Q: The target is a SixA phosphatase family protein from Sneathiella.

Target sequence: MTKRLTLIRHAKSRWDDLELPDFDRSLSPRGIKAAPKIAKYLSDEGLSPDLIYCSPARRTKETLSRMKTVMPLSSEVVFDRSIYSAGMGEGIMNLLMTQNPEEEHVWVIGHNPAMQELSLVLPNWDAAQQETRNRILRKFSTAAVCSMEFDTQNWQEIGFSKARLSHFMTPKMLEKTAA

Starting minibinder sequence: MLPGETPAEQALRENRLFIAGVALKDTLLEYAEESNPSPEIRQAIDDAIEHWERTGDIRPQKAVFDRYVRR

A model of the two together, with the target as the first chain:
Amino acid sequence: MTKRLTLIRHAKSRWDDLELPDFDRSLSPRGIKAAPKIAKYLSDEGLSPDLIYCSPARRTKETLSRMKTVMPLSSEVVFDRSIYSAGMGEGIMNLLMTQNPEEEHVWVIGHNPAMQELSLVLPNWDAAQQETRNRILRKFSTAAVCSMEFDTQNWQEIGFSKARLSHFMTPKMLEKTAA
Amino acid sequence: MLPGETPAEQALRENRLFIAGVALKDTLLEYAEESNPSPEIRQAIDDAIEHWERTGDIRPQKAVFDRYVRR
Repeated sequence: MTKRLTLIRHAKSRWDDLELPDFDRSLSPRGIKAAPKIAKYLSDEGLSPDLIYCSPARRTKETLSRMKTVMPLSSEVVFDRSIYSAGMGEGIMNLLMTQNPEEEHVWVIGHNPAMQELSLVLPNWDAAQQETRNRILRKFSTAAVCSMEFDTQNWQEIGFSKARLSHFMTPKMLEKTAA
Repeated sequence: MLPGETPAEQALRENRLFIAGVALKDTLLEYAEESNPSPEIRQAIDDAIEHWERTGDIRPQKAVFDRYVRR
């Protein structure tokens, strides 16, 4: 009776070739190392997807590729440019509602500002979750993940303040818990 | 308050606008830190953020983002 949305920001990217178009920037060495760590977290938490929407930018494709090295991801992957040009998240919301996939758990691998904004506007924040909300409000880092559930069978019924957030994690937070 | 809008609807709309402004500010500041842009671009970023902080208007932030960050 639920739909789950997991929002994933690409891992850290390089800035060492200023002539390269933004679309073509690759992951940094730090980003290459971070993507498997967040994938292991998602696997350990039982957050494997039924369907993956991924921005076609190089850094998001590489993030997914690196996640696959530690997590069996046999799910369909759909590359859609509206995730790269998502605005404040409108492109992602329009994609989900228009496609209305049958799958219950969908990943979206994309970019800020959309990832940060959707992570803040979609959950219905209760008092117990204010610390998590404040963390996201301060920063939605590269390789951050946010997972939430909507009480619906239909992606066209998702919307603002309708989700229950269940998970928020970043590479930095994982380092503290692994110490 | 927009015509026909309830106070509750106004509060939700204003919260979303605030969050959009925060998300654009954070993205612009991250870009400035990571790419170390020219002083002119850094000033354009600072001006857009100051405008939003003063007026609530995100349009200059979005213009700077489109011109320098996603291009």

A: All structures and binding effects here are computational predictions rather than laboratory measurements.

Q: Which direction does predicted affinity move with N15H, R16F and R71F in the binder?

A: Sharply downward, so the starting design remains the current lead. The binder settles into a different pose. In helix 1, H15 hydrogen-bonds to target E117, where N15 only grazed target R133, and F16 lies against target M88 and E117, where R16 met F160. At the binder's tail, F71 loses arginine's faint contact with target D22. The new contacts evidently don't make up for the old arrangement, but no single edit can be blamed.

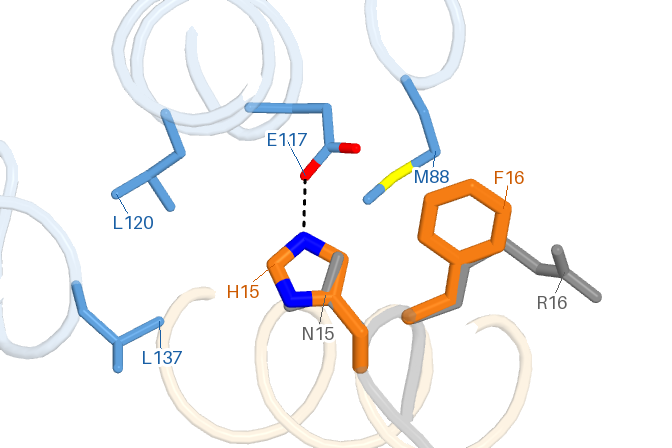
R16F and N15H near target M88, E117, L120 and L137, with old side chains in gray, new ones in orange and target residues in blue. Dashes in these pictures mark polar contacts in a single prediction; a bond that most other predictions lack is treated as absent in the text.

Q: Do I19W, D26W and S35F compromise binding relative to the current lead?

A: Yes, severely, according to the prediction. All are in helix 1, where I19 nestles against target E117, L120 and V121, D26 hydrogen-bonds to target Q116, and S35 rests on target W15. The variant has no reliable placement on the target. Large aromatic rings may simply not fit where smaller side chains already reach the surface.

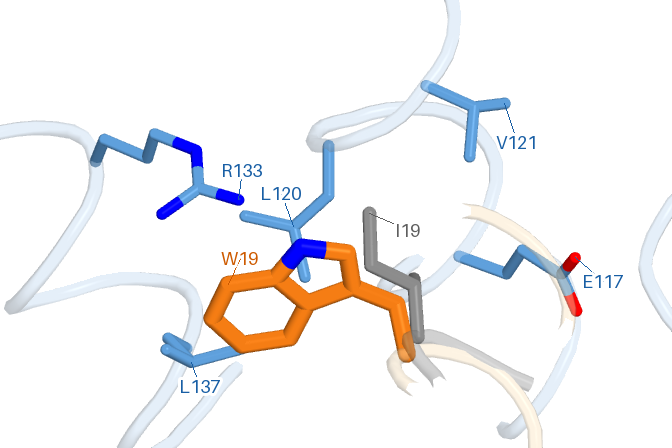
I19W with target E117, L120, V121, R133 and L137.

Q: Would I19V alone hurt how this binder sticks?

A: No, likely no real effect, and the current lead is unchanged. Valine keeps isoleucine's contacts with target E117, L120 and V121. Both are branched and hydrophobic, and this patch apparently doesn't need isoleucine's extra carbon.

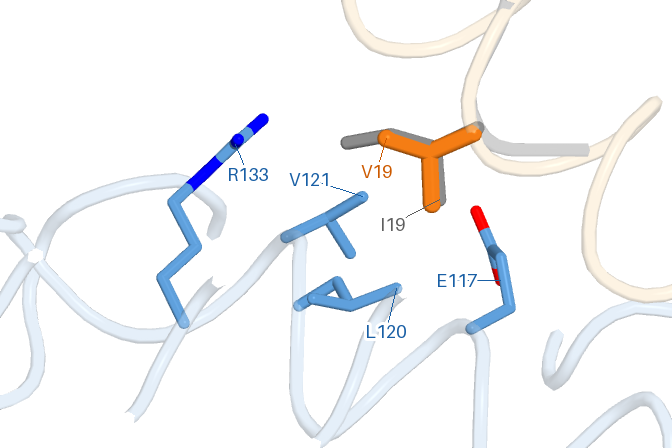
I19V with target E117, L120, V121 and R133.

Q: Tell me if E14L, I19V and L29R together compromise binding.

A: They don't; they are predicted to strengthen it, and this variant becomes the current lead. Positions 14 and 29 in helix 1 have no consistent contact with the target before or after. V19 keeps the same partners, while binder A20 loses touch with target M88. These contacts don't explain the gain. Since I19V alone is neutral, the other edits probably contribute, perhaps through helix stability or overall charge.

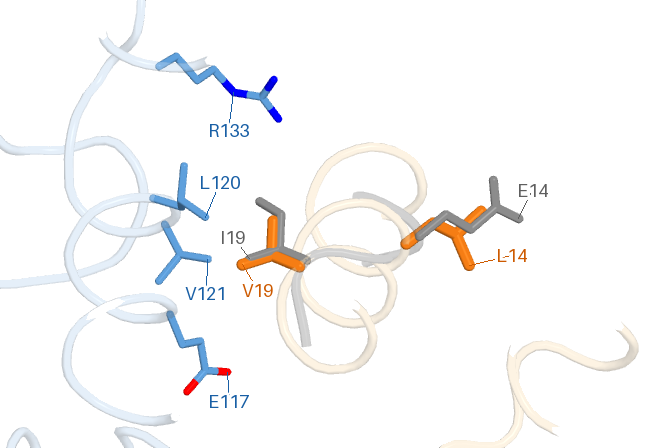
I19V and E14L, with target E117, L120, V121 and R133.

Q: Does a variant with L12E, A23G and R70Y still hold onto the target as well?

A: No, it is predicted to hold far less well, and the edits are dropped. In helix 1, L12 only brushes target S161, but A23 fits against target P113 and Q116. R70, in the binder's tail, forms a salt bridge with target D22, hydrogen-bonds to the backbone of Y84 and N112, and lies against Y84 and H111. The variant finds no dependable pose. Glycine removes a packing methyl and tends to weaken helices, while tyrosine cannot form the salt bridge, so either could contribute.

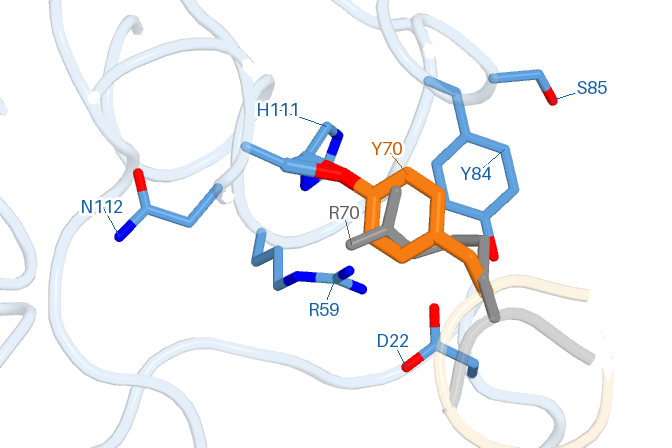
R70Y with target D22, R59, Y84, H111 and N112.

Q: Which way does predicted affinity go with D66Y?

A: Steeply downward, so D66 stays. This helix 3 aspartate makes no lasting contact with the target, yet with tyrosine the binder can't be placed with confidence. The contacts offer no explanation. Aspartate may support the binder's own structure near the tail, but that is conjecture.

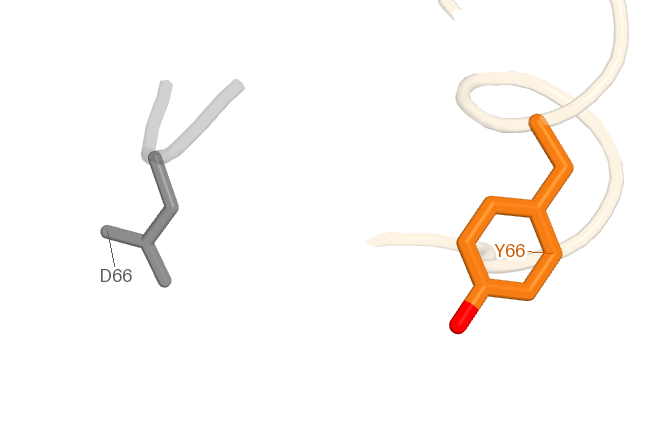
D66Y, with no target residue close enough to be drawn.

Q: Do A23R, D26E and R70S compromise binding relative to the current lead?

A: Yes, the predicted loss is large, and none is kept. No convincing complex emerges. Arginine may crowd the space A23 occupies against target P113 and Q116. Glutamate lengthens the side chain that hydrogen-bonds to target Q116, and serine has neither the reach nor the charge R70 offers target D22. Their separate effects are unknown.

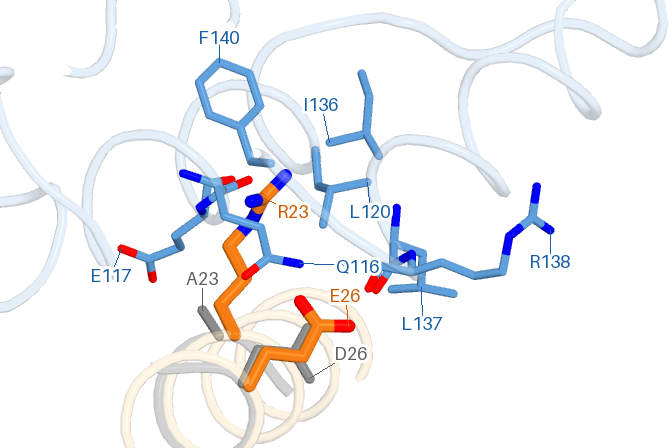
A23R and D26E with target Q116, E117, L120, L137 and R138.

Q: Would L24I, F65Y and R70Y hurt how the binder sticks?

A: Yes, they're predicted to hurt badly, so the current lead stands. I24 in helix 1 loses leucine's contacts with target M88 and P113. F65 in helix 3 sat against target G87 and P113, whereas Y65 only skims target D22. Y70 leans on that same aspartate, without arginine's salt bridge or backbone hydrogen bonds.

The pose shifts too. Binder R16 trades target V121 and F160 for a salt bridge with E90, binder V19 picks up target M88 and Q116, and binder N15 loses a hydrogen bond to target R133. These gains seem poor compensation for the lost hydrophobic packing and tail contacts.

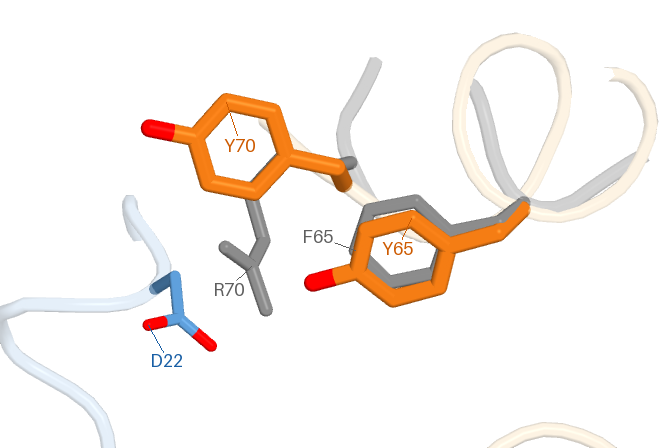
R70Y and F65Y with target D22.

Q: Tell me if F18N compromises binding.

A: Yes, predicted binding is heavily compromised, and F18 stays. The phenylalanine in helix 1 makes only glancing contact with target L137. Asparagine hydrogen-bonds to that residue's backbone, but the binder adopts a different pose. The ring may help shape the binder, or asparagine may suit the helix poorly. A new hydrogen bond alone doesn't make a better design.

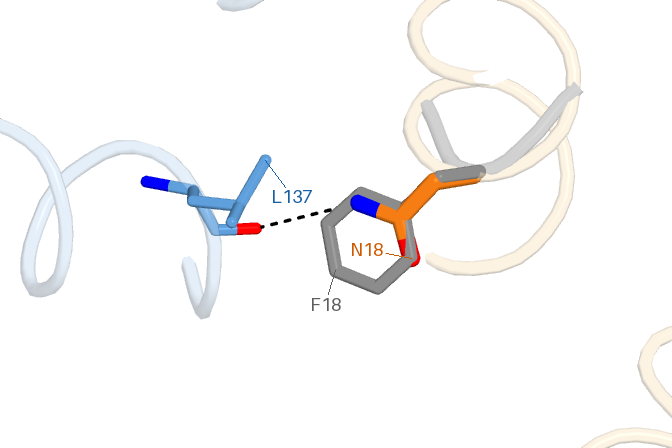
F18N with target L137.

Q: Does the D26N variant still hold onto the target as well as before?

A: Yes, and even better in the prediction, making it the current lead. D26 in helix 1 touches and hydrogen-bonds to target Q116. Asparagine keeps that bond and adds hydrogen bonds to the backbone of target L137 and R138. It is nearly the same size as aspartate, but its amide can donate hydrogen bonds, which probably suits the backbone carbonyls here better than a negative charge.

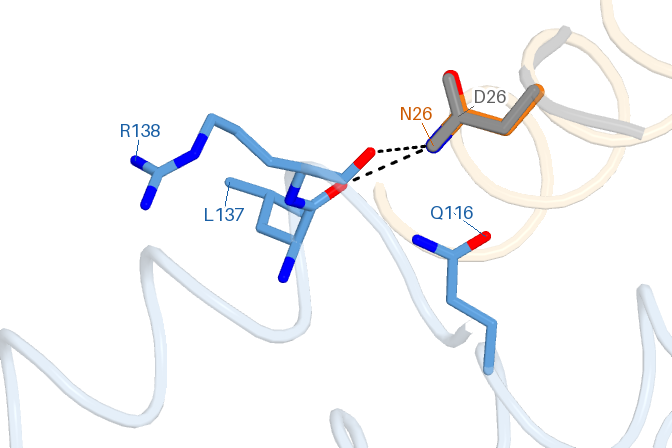
D26N with target Q116, L137 and R138.

Q: Which direction does predicted affinity move with L24F, T27N and S35N?

A: Downward, so these helix 1 edits are left behind. F24 keeps leucine's contacts with target M88 and P113, and N35 still rests on target W15. N27 gives up threonine's packing against target P113 for hydrogen bonds to N112 and Q116. Binder A20 regains target M88, but binder N26 loses its bond to Q116, A23 loses target E117, and E34 loses W15. Possibly N27 competes with N26 for Q116, though the combined edits leave that uncertain.

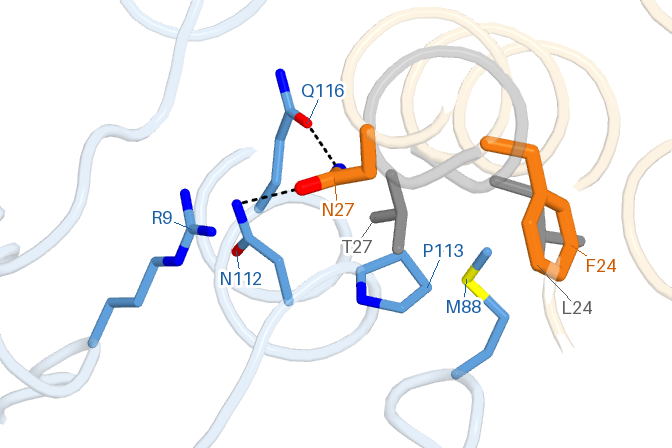
T27N and L24F with target R9, M88, N112, P113 and Q116.

Q: Does E34Q compromise binding relative to the current lead?

A: No, it is predicted to roughly match it, and the current lead keeps E34. This helix 1 glutamate forms a salt bridge with target K12 and lies along target W15. Glutamine retains the W15 contact and hydrogen-bonds to K12 instead, suggesting that length and polarity matter more here than charge.

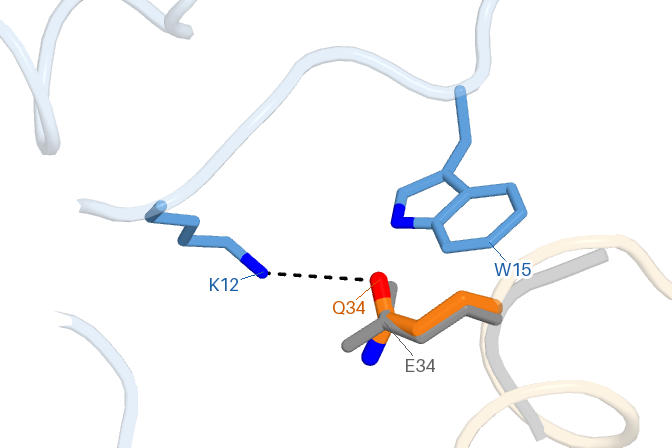
E34Q with target K12 and W15.

Q: Would R70W hurt how the binder sticks?

A: Yes, it's predicted to hurt greatly, so R70 stays. With this tail edit alone, the binder has no trustworthy pose. Tryptophan offers surface for packing against target Y84 and H111, but it cannot reproduce the salt bridge to target D22 and is poorly shaped to bond with the backbone of Y84 and N112. Arginine's charged tip seems to anchor the tail, despite the like charge of target R59 nearby.

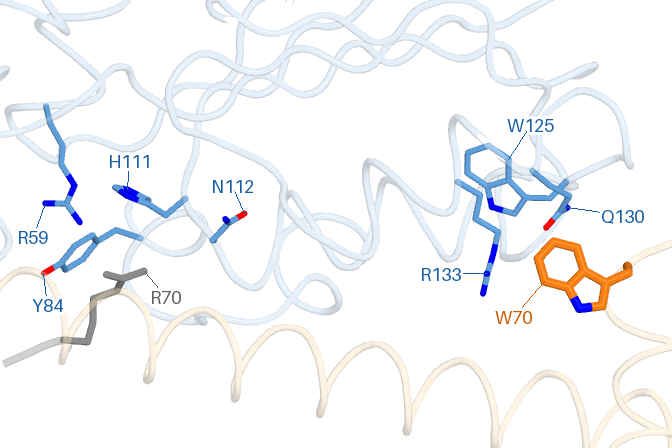
R70W with target residues including R59, Y84, H111 and N112.

Q: Tell me if V22F compromises binding.

A: No, predicted binding is essentially intact, though the edit isn't carried forward. Phenylalanine in helix 1 contacts target L137 just as valine does, while binder N26 loses its hydrogen bond to the backbone of target R138. There appears to be room for a larger hydrophobic group, but no net benefit.

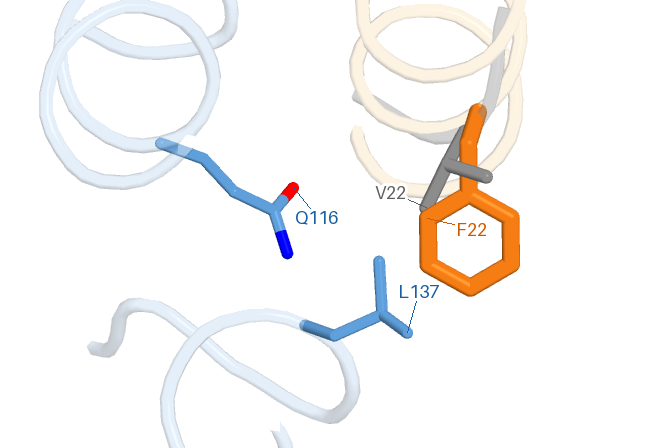
V22F with target Q116 and L137.

Q: Does a variant with V19I, D66Y and Y68H still hold on as well?

A: No, it is expected to hold on much less well, and the current lead stands. No credible pose is found. V19I restores the original isoleucine, which met target E117, L120 and V121 about as well as valine. Neither D66 nor Y68 in helix 3 has a steady partner on the target. D66Y is the likeliest cause, given its effect alone, but Y68H may contribute.

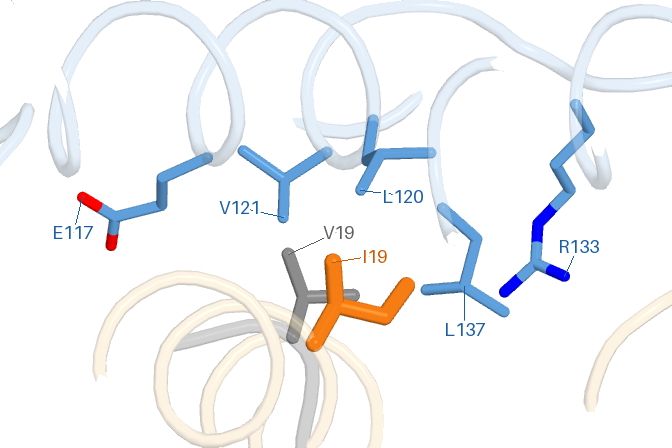
V19I with target E117, L120, V121, R133 and L137.

Q: Which way does predicted affinity move with A23Y, N26Q and R70L?

A: Far downward, and the edits are discarded. The binder takes a different pose. In helix 1, Y23 contacts target N112 and P113, where alanine fitted against P113, Q116 and E117. Q26 merely touches target K139, losing asparagine's hydrogen bonds, and L70 in the tail has no stable contact. Added bulk in the helix and loss of the tail's anchor could both displace the binder.

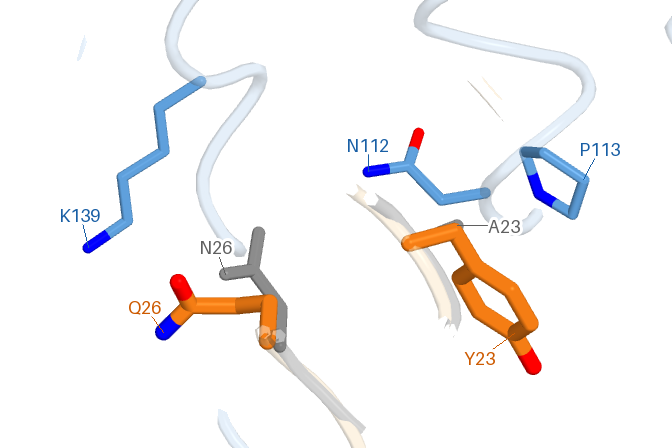
N26Q and A23Y with target N112, P113 and K139.

Q: Which design is best overall?

A: The one carrying E14L, I19V, D26N and L29R. It is predicted to bind far better than the starting design, with a confidently modelled interface.

Its sequence is: MLPGETPAEQALRLNRLFVAGVALKNTLREYAEESNPSPEIRQAIDDAIEHWERTGDIRPQKAVFDRYVRR

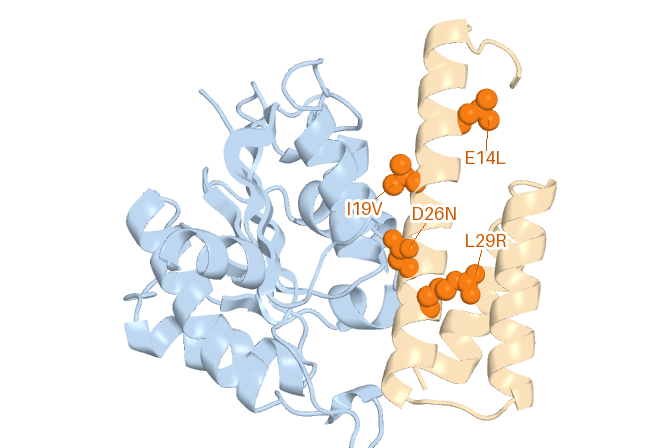
The final complex, with the target in pale blue, the binder in pale orange and side chains that differ from the start as orange spheres.

Q: What does this target want from a binder?

A: The predictions favor a closely fitting helix 1 and an arginine-anchored tail. Binder R70 pairs with target D22 and bonds to the backbone of Y84 and N112, and every variant replacing it fares much worse. Position 26 favors asparagine over aspartate, reaching target Q116 and the backbone of L137 and R138.

Between and around these polar sites, the favored design relies on packing. Binder position 19 takes valine or isoleucine against target E117, L120 and V121, and position 22 takes valine or phenylalanine against L137. Binder A23, L24, T27 and F65 surround target P113, although their individual importance is untested. Binder Y31, E34 and S35 cover target W15, with glutamine also acceptable at 34, while binder E30 pairs with target R9.

The predictions argue against R70W, F18N and D66Y, and more tentatively against bulky side chains at 19, 23 and 26. Residues with little target contact, such as binder F18 and D66, are not automatically safe to change, and new hydrogen bonds seem to help only when the existing fit survives.